Target, a DUF2493 domain-containing protein: MYIAIVGSRNAGNINLAQELEKRINIMEGDAIVSGGARGIDTLAASYAKERNLKLIELRPDYAKYGRGATFIRNRAIVEAADMVVAFWDGESRGTKYSIDYANKIGRTTLIVSI

Starting antibody Fv, numbered sequentially along each chain: VH: EVQLVESGGGLVQPKGSLKLSCAASGFTFIAPRMNWVRQAPGKGLEWVARILGFGSNVVTYYADSVKDRFTISRDDSQSMLYLQMNNLKTEDTAMYYCVRSPFGYWGQGTSVTVSS VL: DIQMTQSPASLSASVGETVTITCRASGNINNRLAWFQQKQGKSPQLLVYNANNLADGVPSRFSGSGSGTQYSLKINSLQPEDFGSYYCQHSNAFSVTFGGGTKLEIK

Predicted structure:
């Protein structure tokens, strides 16, 4: 299963592994999809490494897309996923876009307040 | 709505080559997980290849039966998925389906016959 | 790699009957299992994903169940349009495995 992890560049004090594993029975052969940014994305990368899971990082292409690169990348992350887990502070517009897009295209979406 | 239309199938001799195409429509074609799945006449389904990601982040996977002979690729600007098939064998004879993951979107298939 | 053993290979039933098709994985797949229907001459269509979730537009007479290594597709009150072939599928991040299929025929 491809599990996208999205969230703000400021992770705060979140225990990402605890929040994921109480909601999802993650297993060997699953993959983590993330954006490769700071904050939640860095915690997602560490989680994948610690659990020996595949990590697929989709980074923005600023050279090609300029200021739109982050939104295009966020759409691609959701497109690649079976399930989206959003660590959302209620304010991040990038995370809100990913939630709204995931719901629009019918991906299972879990929101973790931070 | 998502639509997938395969083309490029036909009759080809063993050791020959063939390139399949899949035209995607119904939305902006950016980085979905795309697959080829085949079905030999009277047989079950066999997964062939997967592609995901975009730009410098593209990832591909292949079934062992086709590894090093087949190449999956995509052109996001034209909403096209491809399967380059080289060194074809008679056991590659099948209907080939273009499939978007999650596996809810299948094309109609294109038929490939590998025969002398 | 995970292997999928699907049974029975063929099944005869009458309209209105209830049937169950079984799929066994060679190891724990933790509900990473889908069911597909293929009518003769047509491409496959998704019925069930994540072991027990019905895909959009699939009639409620279809249901998926199971956990671990054992999974089942149940079809209540068979209709004429339900005859065809059925496949289970396991997918992980780098490979996809289909069951051998079950041909469901009218008795």
């Amino acid at each position: 299963m491809y599990i996208a992890i999205v969230g703000s560049r400021n992770a705060g004090n979140i225990n990402l592994a605890q929040e994921l594993e109480k909601r999802i029975n993650i297993m060997e052969g699953d993959a983590i999809v993330s954006g490769g940014a700071r904050g939640i994305d860095t915690l997602a990368a560490s989680y994948a490494k610690e659990r020996n899971l595949k990590l697929i990082e989709l980074r923005p292409d600023y050279a090609k897309y300029g200021r739109g690169a982050t939104f295009i990348r966020n759409r691609a992350i959701v497109e690649a996923a079976d399930m989206v887990v959003a660590f959302w502070d209620g304010e991040s517009r990038g995370t809100k876009y990913s939630i709204d897009y995931a719901n629009k295209i019918g991906r299972t979406t879990l929101i973790v307040s931070i | 709505e998502v639509q997938l239309v395969e083309s490029g199938g036909g009759l080809v001799q063993p050791k020959g080559s063939l390139k399949l195409s899949c035209a995607a429509s119904g939305f902006t074609f950016i980085a979905p997980r795309m697959n080829w799945v085949r079905q030999a006449p009277g047989k079950g389904l066999e997964w062939v290849a997967r592609i995901l990601g975009f730009g410098s982040n593209v990832v591909t996977y292949y079934a062992d039966s086709v590894k090093d002979r087949f190449t999956i690729s995509r052109d996001d600007s034209q909403s096209m998925l491809y399967l380059q098939m080289n060194n074809l064998k008679t056991e590659d004879t099948a209907m080939y389906y273009c499939v978007r993951s999650p596996f809810g979107y299948w094309g109609q298939g294109t038929s490939v016959t590998v025969s002398s | 790699d995970i292997q999928m053993t699907q049974s029975p290979a063929s099944l005869s039933a009458s309209v209105g009957e209830t049937v169950t098709i079984t799929c066994r994985a060679s190891g724990n797949i933790n509900n990473r299992l889908a069911w597909f229907q293929q009518k003769q001459g047509k491409s496959p269509q998704l019925l069930v994903y994540n072991a027990n979730n019905l895909a959009d537009g699939v009639p409620s007479r279809f249901s998926g169940s199971g956990s671990g290594t054992q999974y089942s597709l149940k079809i209540n009150s068979l209709q004429p349009e339900d005859f065809g072939s059925y496949y289970c599928q396991h997918s992980n991040a780098f490979s996809v495995t289909f069951g051998g299929g079950t041909k469901l025929e009218i008795k």

All structures and binding outcomes here are predictions from modelled interfaces, not measurements.

## Trial 1: heavy-chain S101G + light-chain N92D

Heavy-chain S101 had grazed target R107, and light-chain N92 had rested against target G29. With both mutations, the binder was predicted to outperform the starting design and became the running best.

G101 made no steady contact, D92 stayed against G29, and heavy-chain N57 lost its contact with target L58. These contacts did not explain the gain, and neither mutation was tested alone.

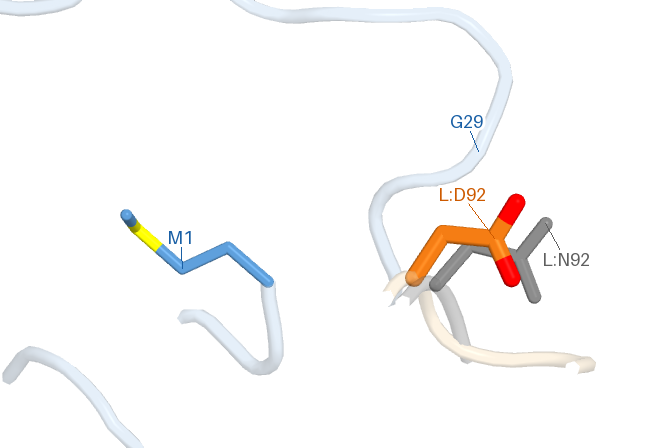
Light-chain N92D, with the old side chain in gray, the new one in orange, and target M1 and G29 in blue. Throughout, dashed lines are the polar contacts of just the one model drawn; the discussion ignores those that don't recur across predictions.

## Trial 2: heavy-chain P32R

Heavy-chain P32 had only brushed target E79. The P32R variant was predicted to bind far less tightly than the running best and was dropped.

It had no reliable pose from which to read contacts. Although arginine can pair with glutamate, proline may have mattered more for shaping the loop.

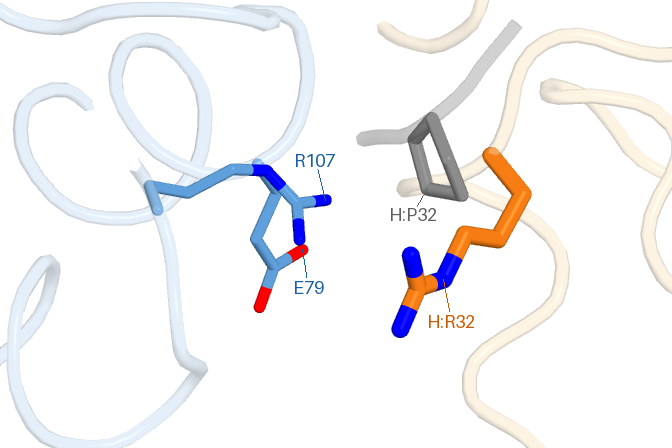
Heavy-chain P32R near target E79 and R107.

## Trial 3: light-chain N30H

Light-chain N30 had lain against target N25 and M27 and hydrogen-bonded to the N25 backbone. The N30H variant's affinity was estimated to be close to that of the running best, so asparagine stayed.

Histidine touched both residues but lacked the hydrogen bond, suggesting that this bond contributed little or that the ring's packing made up for it.

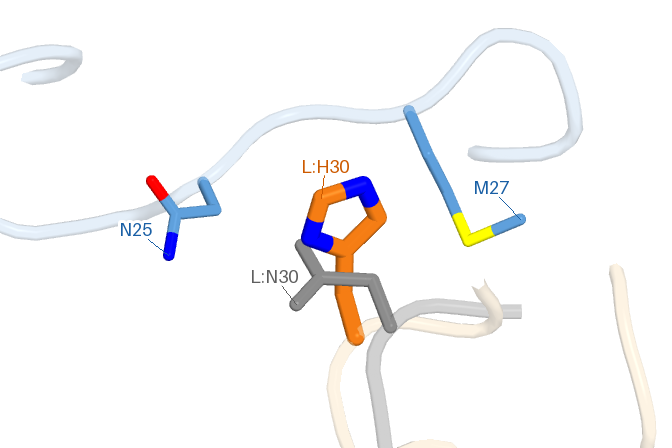
Light-chain N30H beside target N25 and M27.

## Trial 4: heavy-chain R33N

Heavy-chain R33 had formed a salt bridge with target D82, hydrogen-bonded to the backbone of target A80 and touched target Y2. According to the structural model, R33N greatly decreased binding, and it was discarded.

The variant could not be placed with confidence. Asparagine, short and neutral, probably could not replace arginine's reach and positive charge.

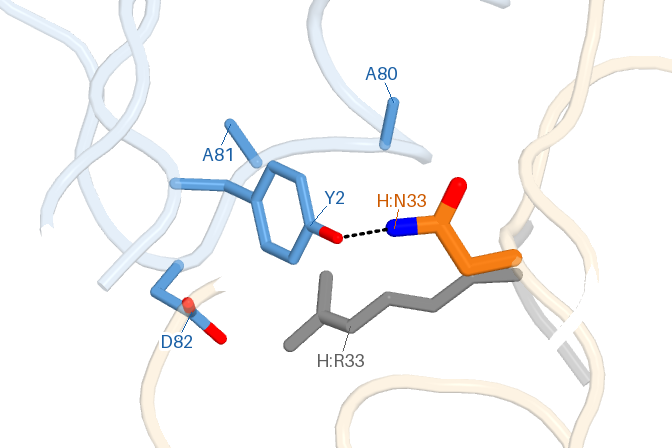
Heavy-chain R33N with target Y2, A80, A81 and D82.

## Trial 5: light-chain N30F + A93L

Light-chain N30 had contacted target N25 and M27. Light-chain A93 had sat against target Y2 and used its backbone to hydrogen-bond with Y2 and the backbone of target G29. The double mutant was predicted to underperform the running best by a wide margin, and neither mutation was kept.

No dependable pose emerged. Leucine may have crowded the close approach those backbone bonds needed, but the phenylalanine could also have been responsible.

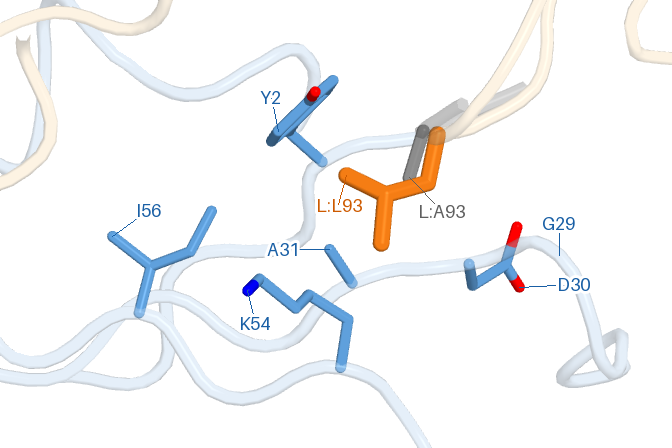
Light-chain A93L, overlaid on the earlier design's pose, with target Y2, G29, D30, A31, K54 and I56.

## Trial 6: heavy-chain L52V

Heavy-chain L52 had packed against target Y2 and I56. The L52V variant was predicted to bind more tightly than the running best and replaced it.

Valine kept both contacts. Nearby, heavy-chain I30 gained contact with target I72 and A76, and heavy-chain P32 with A76. Heavy-chain A31 lost A76, and heavy-chain R33 lost its hydrogen bond to target A80. The smaller hydrophobic side chain may have let the neighbouring loop settle differently against the target helix.

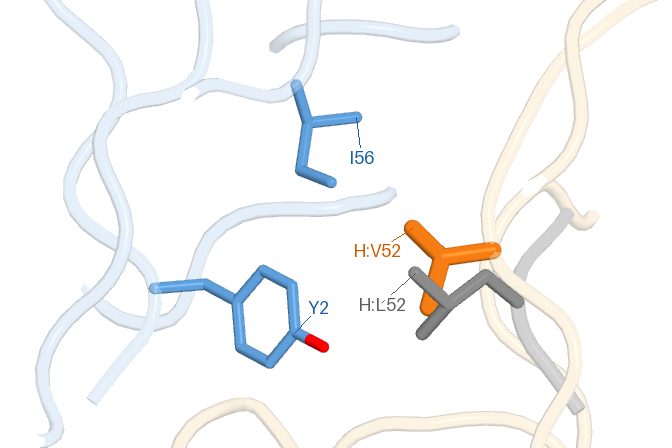
Heavy-chain L52V beside target Y2 and I56.

## Trial 7: heavy-chain R33K + light-chain S91D

Heavy-chain R33 had touched target Y2 and paired with target D82, while light-chain S91 had grazed target M1. The double mutant's affinity was estimated to be lower than that of the running best, and it was set aside.

Lysine kept both interactions and added packing and a backbone hydrogen bond at target A80. D91 still grazed M1, and light-chain A93 gained contact with target D30. The contacts did not account for the decline, which could have come from either mutation.

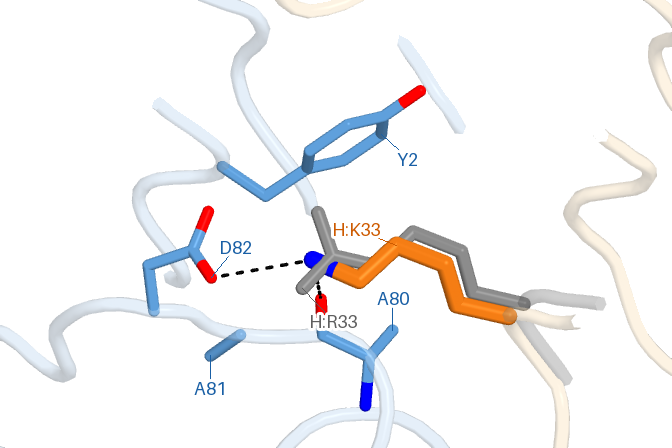
Heavy-chain R33K with target Y2, A80, A81 and D82.

## Trial 8: light-chain N28T

Light-chain N28 had made only glancing contact with target M27. In the structural model, N28T left binding essentially unaffected, and it was not carried forward.

Threonine touched M27 just as lightly, so this position was probably too peripheral for the swap to matter.

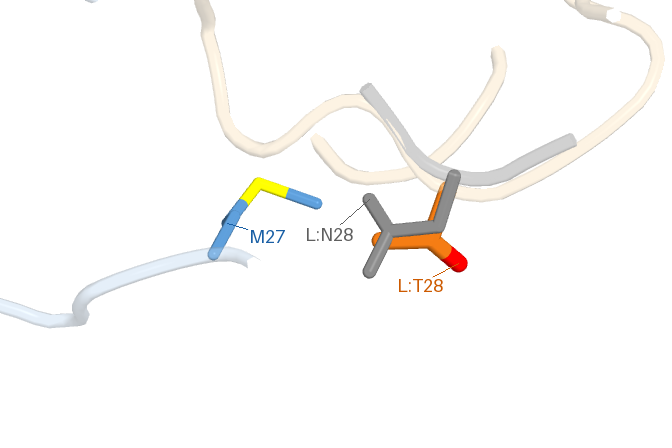
Light-chain N28T near target M27.

## Trial 9: heavy-chain I30L

Heavy-chain I30 had rested on target I72 and A76. With I30L, the binder was predicted to perform like the running best, so isoleucine remained.

Leucine had no steady target contact, but heavy-chain R33 regained its hydrogen bond to the backbone of target A80. The two changes may have offset each other.

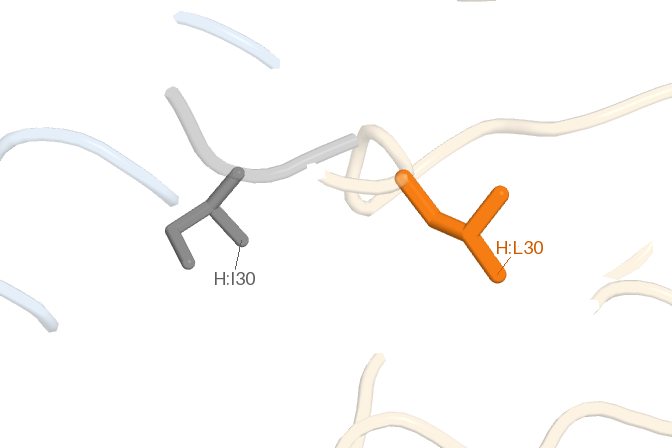
Heavy-chain I30L, with the old binder overlaid on the new pose and no target residue near enough to draw.

## Trial 10: heavy-chain V52T + light-chain D92S

Heavy-chain V52 had contacted target Y2 and I56, and light-chain D92 had lain against target G29. The variant was predicted to bind much less tightly than the running best and was dropped.

Its pose was too uncertain to interpret. Threonine resembles valine in shape, but its hydroxyl may have been poorly suited to the largely nonpolar patch. Removing the charge at light-chain 92 could also have contributed.

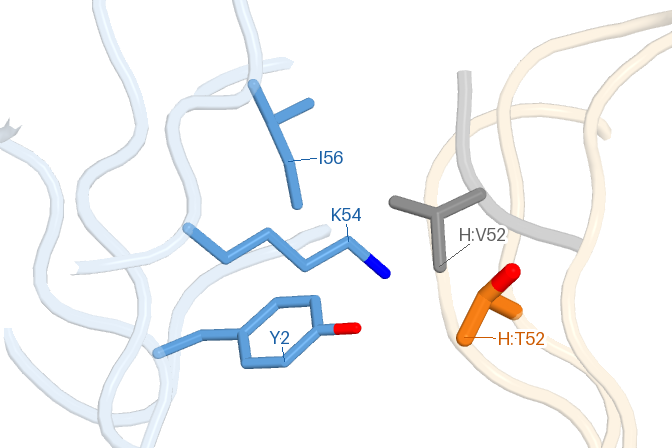
Heavy-chain V52T with target Y2, K54 and I56.

## Trial 11: light-chain R32Y

Light-chain R32 had formed a salt bridge with target D30, hydrogen-bonded to the backbone of target N25 and lain along target M1 and M27. The R32Y variant's affinity was estimated to be far below that of the running best, so arginine stayed.

Tyrosine touched M1 and D30 and hydrogen-bonded to D30, but gave up the salt bridge, M27 and N25. Light-chain N30 also lost its hold on N25, although heavy-chain R33 regained its bond to target A80. A neutral ring apparently could not stand in for a long, charged side chain that tied several target residues together.

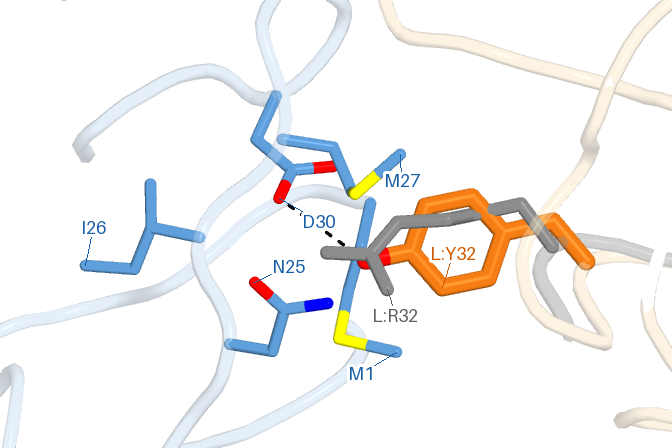
Light-chain R32Y among target M1, N25, I26, M27 and D30.

## Trial 12: light-chain F94L

Light-chain F94 had only skimmed target G29. According to the structural model, F94L left binding about the same, and it was not adopted.

Leucine packed against target K54, as did light-chain A93. The added contacts brought no clear benefit, suggesting that either hydrophobic side chain could serve here.

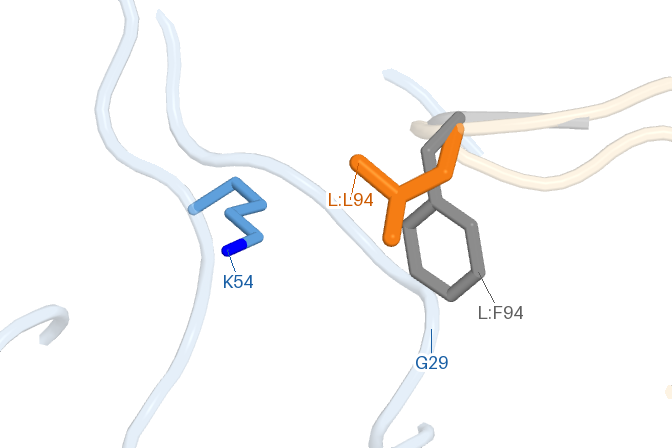
Light-chain F94L near target G29 and K54.

## Trial 13: heavy-chain A31G

Heavy-chain A31 had made no steady target contact in the running best. With A31G, the binder was predicted to outperform that design, and the mutation was carried forward.

Glycine lightly touched target A76, E79 and A80. Heavy-chain I30 traded A76 for target Y65, heavy-chain P32 lost A76 and A80, and heavy-chain R33 recovered its hydrogen bond to the A80 backbone. Glycine's small size or flexibility may have eased the loop's fit against the helix. The recovered bond was unlikely to be the whole reason, since it also appeared with I30L without a gain.

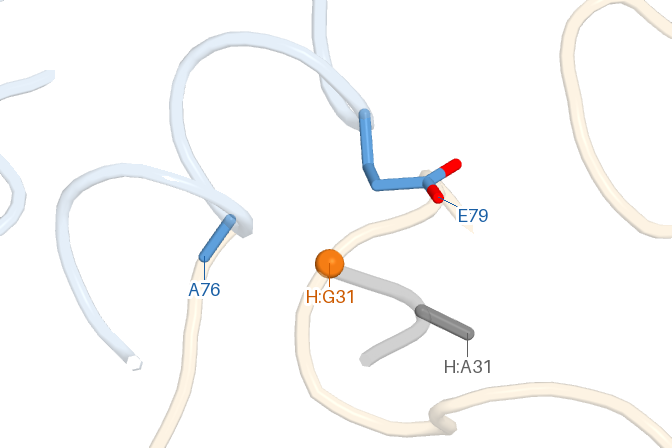
Heavy-chain A31G beside target A76 and E79.

## Trial 14: heavy-chain F54V

Heavy-chain F54 had packed against target L58, R73 and A76. The F54V variant was predicted to bind less tightly than the running best and was not kept.

Valine just reached L58 and A76 and lost R73. It was probably too short to span the gap between strand and helix that the aromatic ring had filled.

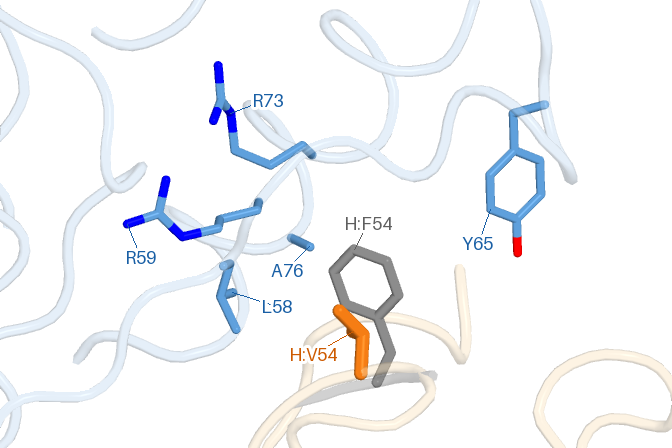
Heavy-chain F54V with target L58, R59, Y65, R73 and A76.

## Trial 15: heavy-chain G31F

Heavy-chain G31 had brushed target A76, E79 and A80. The G31F variant's affinity was estimated to be much lower than that of the running best, so glycine remained.

Phenylalanine lay against target I72, R75, A76 and E79, but heavy-chain I30 lost target Y65 and heavy-chain P32 lost E79. The ring likely made its contacts at the expense of the loop's fit, consistent with the predicted preference for glycine over alanine.

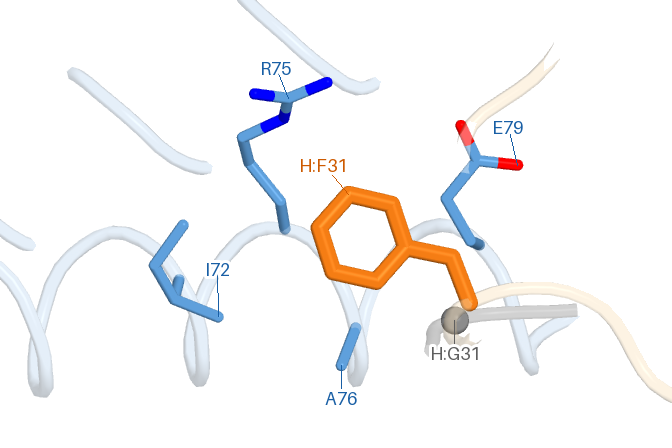
Heavy-chain G31F with target I72, R75, A76 and E79.

## The resulting design

The best design overall carried heavy-chain A31G + L52V + S101G and light-chain N92D, and was predicted to bind far better than the starting Fv, with a confidently modelled interface.

Final sequence: VH: EVQLVESGGGLVQPKGSLKLSCAASGFTFIGPRMNWVRQAPGKGLEWVARIVGFGSNVVTYYADSVKDRFTISRDDSQSMLYLQMNNLKTEDTAMYYCVRGPFGYWGQGTSVTVSS VL: DIQMTQSPASLSASVGETVTITCRASGNINNRLAWFQQKQGKSPQLLVYNANNLADGVPSRFSGSGSGTQYSLKINSLQPEDFGSYYCQHSDAFSVTFGGGTKLEIK

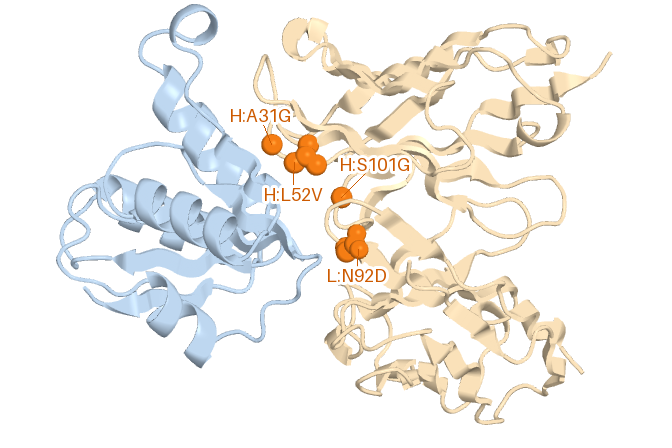
The whole final complex, with the target in pale blue, the binder in pale orange and side chains that differ from the start as orange spheres.

## What this target wants from a binder

The predictions favored two arginines facing target aspartates: heavy-chain R33 at D82 and light-chain R32 at D30. Neutral replacements at either were very costly, while lysine at heavy-chain 33 was tested only alongside another mutation.

For packing, they favored a compact nonpolar valine at heavy-chain 52 against target Y2 and I56, and a large aromatic ring at heavy-chain 54 against target L58, R73 and A76. Along the target helix, they preferred heavy-chain G31 and P32. Light-chain A93 supplied backbone hydrogen bonds to target Y2 and G29 and may need to stay small. Heavy-chain G101 and light-chain D92 were supported only as a pair.

Modest swaps at light-chain 28, 30 and 94 and heavy-chain 30 made little predicted difference. The changes to avoid were neutralizing either arginine, shrinking heavy-chain 54, and putting bulky residues at heavy-chain 31 or 32, even where the new side chain would touch more of the target.